# Fitting an antibody to a helical face of COA6

The binder covered a largely helical surface, with charged, polar and aromatic side chains, on cytochrome c oxidase assembly factor 6 homolog (COA6) from Anolis carolinensis. All structures and outcomes here were computed predictions, not assay results.

Target: MSAPSMKERKVCWEARDEYWKCLDESTEDAFKCEKLRCSFVKACPQQWVKYFDKRRDYLKYKAQLETGEFQPSQTTKTS

Starting antibody Fv: VH: EVQLQESGPSLVKPSQTLSLTCSVTGVSHTSYYWNWIRKFPGNKFEYMGYISYSDLLVYNPSLKSRISFTRDTSKNQFYLKLNSVTTEDTATYYCAISSPPIWGAGTTVTVSS VL: DVVMTQSPVSLPVSLGDQASISCRSSQSLVNSNGNSLLHWFLQKPGQSPKLLIYKASERASGVPDRFSGSGSGTDFTFKISRVEAEDLGVYFCFQNRFLPYTFGGGTKLEIK

The two are predicted to dock like this:
């Protein structure tokens, strides 16, 4: 029930960032990211996984509208 | 190996709703983009849109709210409905997963009286 | 919408020739990471499209090294160093930088 520790948050954020980096790069082998997905899901609280998935979706969508739109960060740290 | 298979009618009458199903095998989870793309006679492709793994819906504006996507993650299926079809909707319809897409085999739909 | 202009429309070759196909976009396809979101597909007769090159220059898994892509921003080139019979079909460029995603008009690679 308590919030994740600083160390636990850092592990989660690092796993997220590796997964997101893979997604950004990996349409050549869309399924290479499955192991990194597994690591991300294990490292993060389930509610954070749901939040990060929706946030990435939203940011990708906004970037694809970006003729004058905001530029999403690929490696944002969020808590 | 990822495999995608489209299914649905090959002939639809004008003004009816076209309904297609895409079935996906060879994936271990549902965290992908699910695309519909069609190819008209004459080798012209049109990207129809996607439903994302977080259920974000993106439609090509050219289809003007005639189109809807849904999915059923328990079946690894996603669905296209295109309302009020005309002969101009005659095309081969492809489902695809990922971005850029990995394509299914396609299903040809003819709209004719 | 981003307009994708592909040339030539038809490219007759002899087996073993080099082939070169051009694709130009009406807007820069470079994203915030510096990648050009321009991809090349081949559709052989009776088959679904298959990805050959992604992000302008990266070969997809299992794609022979005789296929290559180059370019950045708005001007892109796809090359086959030595055409084989299995390479015949219609080649398409495709951009997924901007919604709605758009395709080039295709280049039919065919025997002279």

Numbering is sequential along each chain. Binder residues are marked VH or VL.

## 1. Aspartate in place of VL Asn96

This change was a predicted improvement for binding. The CDR-L3 asparagine had hydrogen-bonded through its backbone to target Gln64, whereas aspartate only grazed that residue, so the contacts did not explain the gain. This design became the current lead.

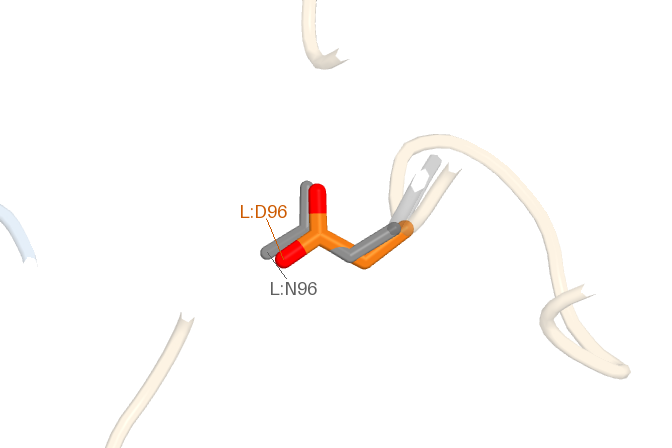
Aspartate (orange) in place of VL Asn96 (gray), with no target residue (blue in other close-ups) near enough to draw. In every panel, a dashed line is a polar contact in that particular model; the text counts only contacts that most of the models share.

## 2. Glycine in place of VL Ser61, serine in place of VL Asp96

Predicted affinity after these changes stood below that of the current lead. VL position 61 had no steady target contact either way, and serine, like aspartate, only brushed target Gln64. The contacts offered no explanation, and both changes were dropped.

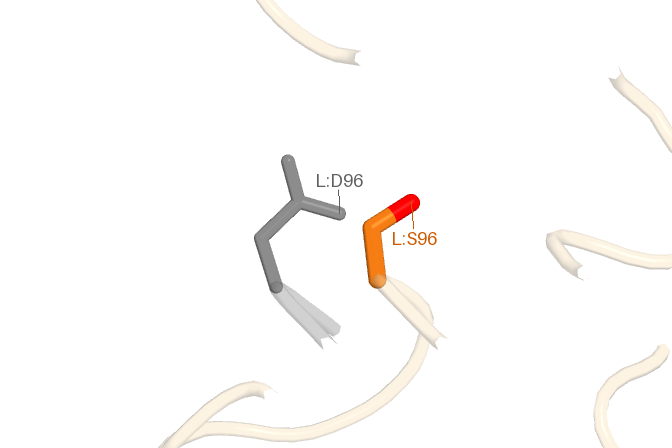
Serine in place of VL Asp96, with no target residue near enough to draw.

## 3. Tyrosine in place of VL Asn33

The computed effect on binding was about neutral. In CDR-L1, tyrosine turned a marginal contact with target Asp24 into packing and a hydrogen bond. Such bonds can merely replace bonds to water, which may explain the result. The change was not kept.

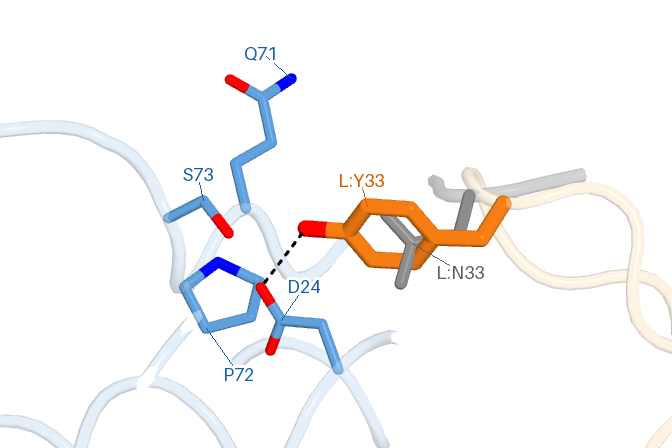
Tyrosine in place of VL Asn33, with target Asp24, Gln71, Pro72 and Ser73.

## 4. Tyrosines in place of VH Ser98 and VL Leu99

This design was predicted to be a far weaker binder and was discarded. The serine had lightly touched target Thr27, while the leucine had packed against target Tyr61 and Gln64. No reliable pose emerged, so crowding by either larger ring remained a guess.

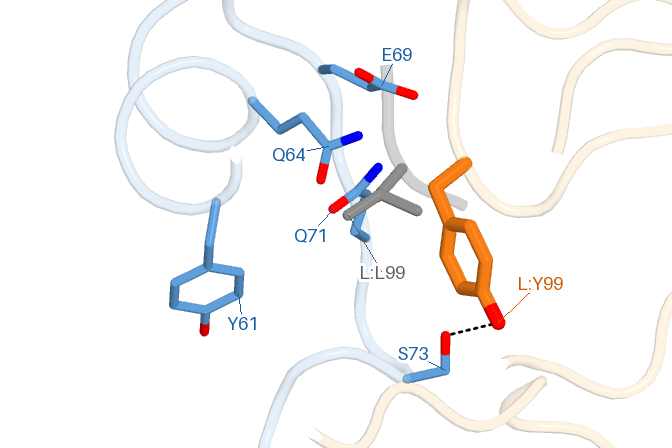
Tyrosine in place of VL Leu99, with target Tyr61, Gln64 and Glu69.

## 5. Glutamine in place of VH Tyr33

This change yielded a binder expected to grip about as firmly as the current lead. Tyrosine had hydrogen-bonded to target Asp57 and rested against target Lys60. Glutamine bonded to that lysine instead, plausibly an even trade. Tyrosine stayed.

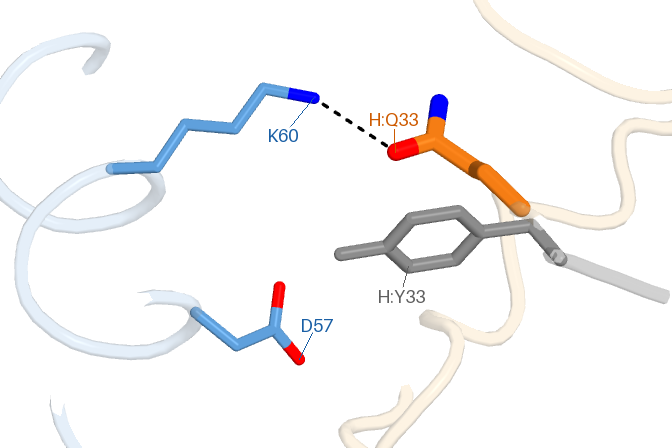
Glutamine in place of VH Tyr33, with target Asp57 and Lys60.

## 6. Arginine in place of VH Tyr32, glutamate in place of VH Pro101

The computed verdict on this pair was stabilizing for binding. The tyrosine had lain against target Phe31. In a shifted pose, arginine met target Leu23 and formed salt bridges with target Asp53 and Asp57, though near the target's positive Arg37 and Arg56.

The proline had made no steady contact. Glutamate pressed against target Glu28 and Asp29 despite their like charge, bonding to the latter's backbone. VH Thr30 also gained bonds to target Glu34, while VH Tyr33 lost its bond to target Asp57. The salt bridges may have outweighed the repulsions, but neither change was tested alone. Both entered the current lead.

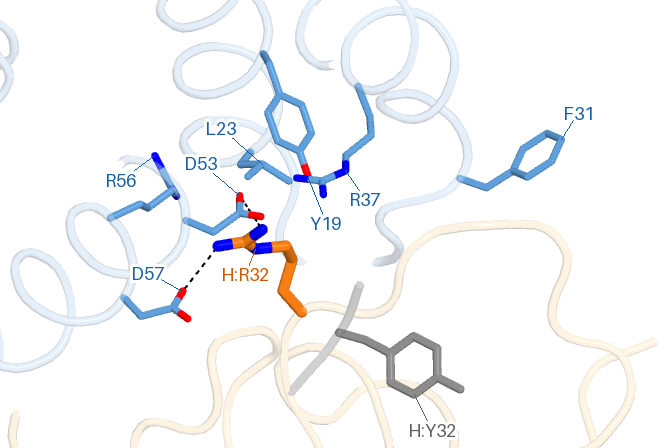
Arginine in place of VH Tyr32, with target Leu23, Phe31, Arg37, Asp53, Arg56 and Asp57.

## 7. Arginine in place of VH Tyr53

Introduced into CDR-H2, arginine improved predicted binding. Tyrosine had contacted target Arg37 and Asp53. Arginine formed salt bridges with target Glu28, Asp53 and Asp57, and this acidic cluster probably compensated for nearby target Arg37 and Arg56. The pose moved again, leaving VH Arg32 paired with target Asp29 and Glu34. This design became the current lead.

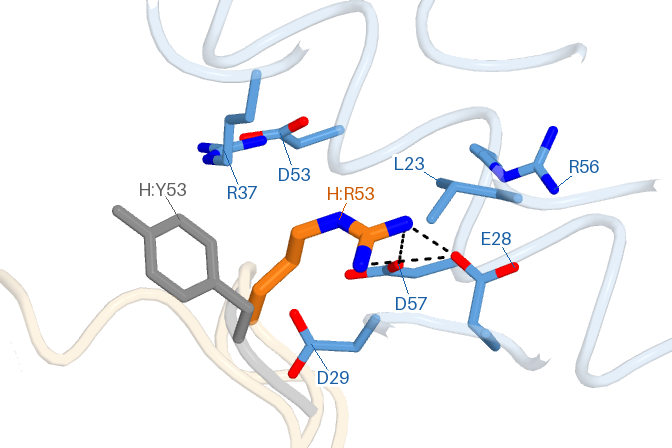
Arginine in place of VH Tyr53, with target Glu28, Arg37, Asp53, Arg56 and Asp57.

## 8. Arginine in place of VH Ser31

Modelled affinity stood roughly level with that of the current lead. Serine had skimmed target Asp29 and Arg37, arginine found no steady partner, and VH Ser98 lost a bond to target Asp29. Extra positive charge alone seemed insufficient, and serine stayed.

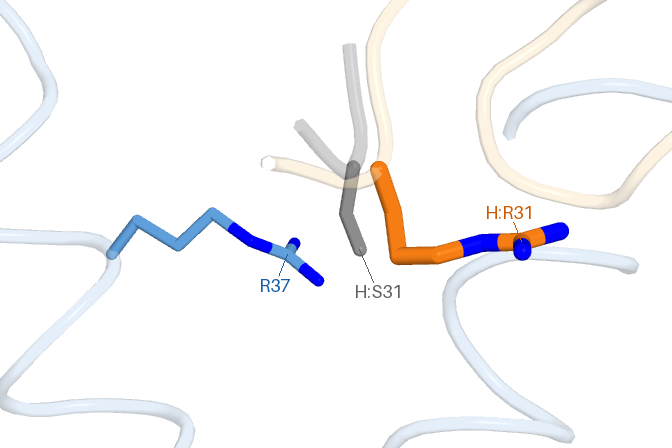
Arginine in place of VH Ser31, with target Arg37.

## 9. Histidine in place of VH Arg32

The predicted effect on binding was detrimental. Histidine packed against target Ala30 and Phe31 but lacked arginine's salt bridges to target Asp29 and Glu34, and VH Tyr33 lost its hold on target Glu28 and Asp29. A shorter, mostly uncharged side chain apparently suited this acidic patch less well. Arginine was retained.

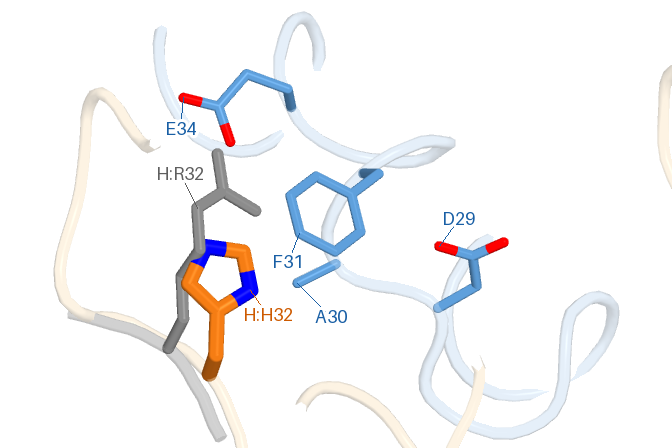
Histidine in place of VH Arg32, with target Asp29, Ala30, Phe31 and Glu34.

## 10. Aspartate in place of VH Ser52, valine in place of VH Leu56

This design was a far weaker predicted binder and was set aside. Serine had hydrogen-bonded to target Asp57, and leucine had leaned on target Tyr61. The new aspartate may have repelled target Asp57, or valine may have fallen short of the ring. With no dependable pose or separate tests, the cause stayed uncertain.

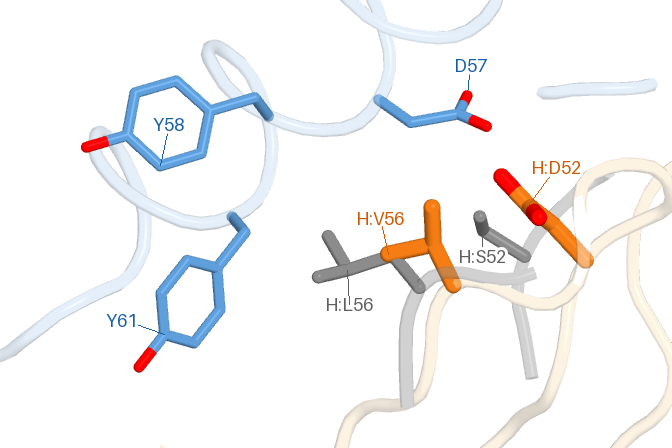
Aspartate in place of VH Ser52 and valine in place of VH Leu56, laid onto the earlier pose, with target Asp57, Tyr58 and Tyr61.

## 11. Glutamate in place of VL Phe98

The resulting binder was modelled to hold the target about as firmly as the current lead. Phenylalanine's packing against target Glu66 gave way to a faint contact with target Gln64, suggesting that the ring contributed little. The change was not adopted.

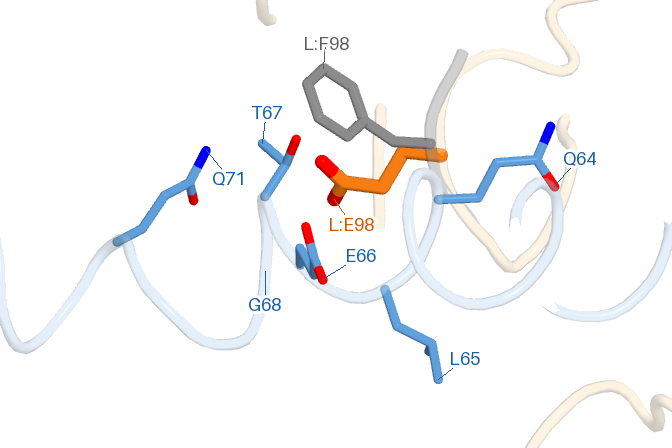
Glutamate in place of VL Phe98, with target Gln64, Leu65 and Glu66.

## 12. Phenylalanine in place of VH Arg32, tyrosine in place of VH Arg53

Together these changes were computed to be strongly destabilizing for binding. Phenylalanine lay against target Ala30 and Phe31, and tyrosine against target Asp53 and Asp57, but the salt bridges from both positions vanished. Aromatic packing seemed a poor substitute for charge pairing, so both arginines stayed.

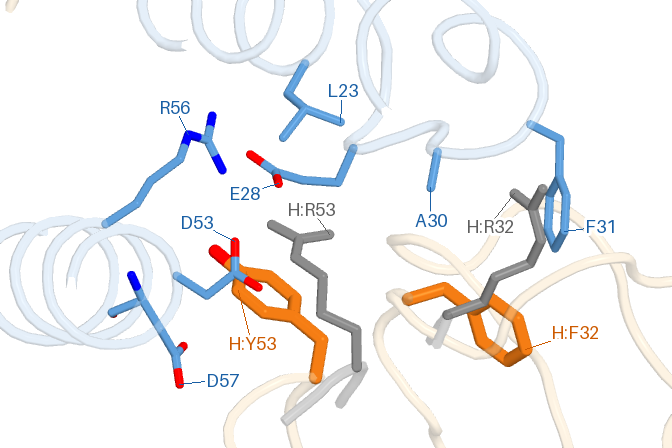
Phenylalanine in place of VH Arg32 and tyrosine in place of VH Arg53, with target Glu28, Ala30, Phe31, Asp53 and Asp57.

## 13. Phenylalanine in place of VH Tyr33, glutamine in place of VH Val58

This pair was a setback for predicted binding and was dropped. Phenylalanine preserved tyrosine's packing but lost the hydrogen bond to target Asp57. Glutamine, like valine, touched target Tyr61. Either the missing hydroxyl or glutamine's polarity could have mattered. Design 5 had tolerated losing the same bond, though in an earlier pose and with a replacement bond.

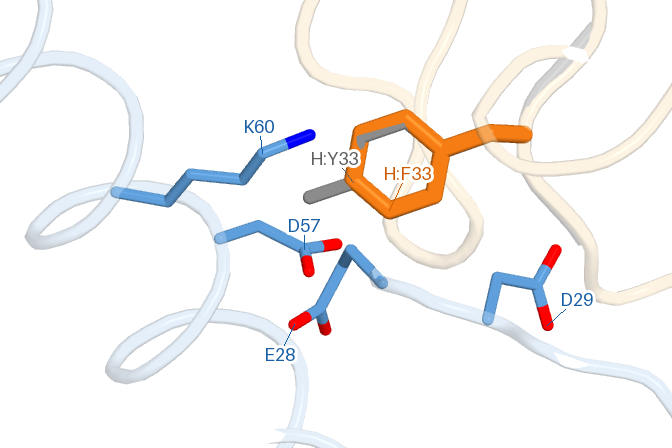
Phenylalanine in place of VH Tyr33, with target Glu28, Asp29, Asp57 and Lys60.

## 14. Serine in place of VH Tyr50

Predicted affinity fell far below that of the current lead. Tyrosine had only grazed target Tyr61 and Gln64, and serine made no steady contact. However, VH Arg32 left target Asp29, Phe31 and Glu34 for target Leu23 and Glu28, near the target's Arg56. The large ring may have braced the binding loops, and it was kept.

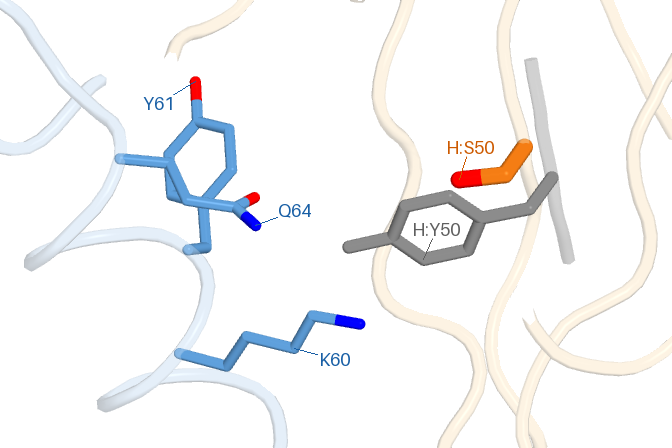
Serine in place of VH Tyr50, with target Lys60, Tyr61 and Gln64.

## 15. Isoleucine in place of VL Leu99

The modelled effect on binding was about neutral. Isoleucine, similarly sized and hydrophobic, preserved the packing against target Tyr61 and Gln64 and the backbone bond to the latter. Leucine stayed.

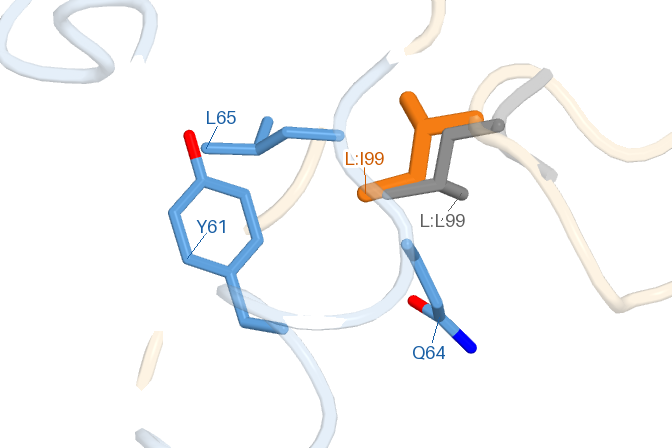
Isoleucine in place of VL Leu99, with target Tyr61, Gln64 and Leu65.

## What the target wanted from a binder

Design 7 was the best overall, with far better predicted binding than the start. It carried VL Asp96 and VH Arg32, Arg53 and Glu101.

Final sequence: VH: EVQLQESGPSLVKPSQTLSLTCSVTGVSHTSRYWNWIRKFPGNKFEYMGYISRSDLLVYNPSLKSRISFTRDTSKNQFYLKLNSVTTEDTATYYCAISSPEIWGAGTTVTVSS VL: DVVMTQSPVSLPVSLGDQASISCRSSQSLVNSNGNSLLHWFLQKPGQSPKLLIYKASERASGVPDRFSGSGSGTDFTFKISRVEAEDLGVYFCFQDRFLPYTFGGGTKLEIK

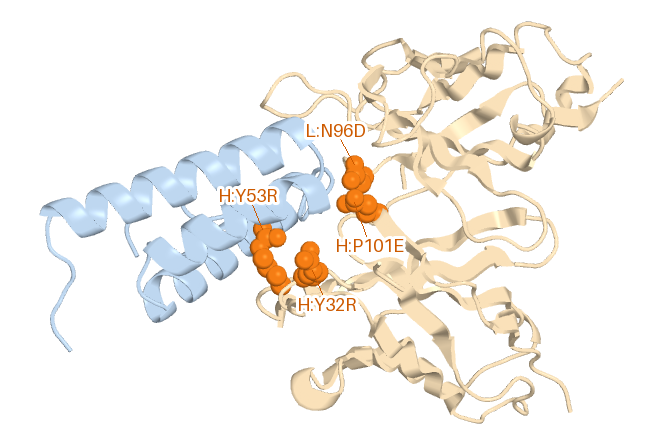
The final complex, with the target pale blue, the binder pale orange and side chains that differ from the start as orange spheres.

The predictions favored long, positive side chains within reach of acidic ones: VH Arg32 at target Asp29 and Glu34, and VH Arg53 at target Glu28, Asp53 and Asp57. Around them, the favored design offered the hydroxyls of VH Tyr33, Ser52 and Ser54 to target Asp57, and aliphatic side chains to target Phe31 and Tyr61, with leucine or isoleucine serving at VL position 99. The predictions also favored VL Asp96 and VH Tyr50 despite their sparse contacts.

They argued against exchanging the arginines for rings or cutting VH Tyr50 down to serine. More tentatively, because the changes came in pairs, they disfavored an acid at VH 52, a shorter side chain at VH 56, phenylalanine at VH 33, glutamine at VH 58, and bulky rings at VH 98 and VL 99.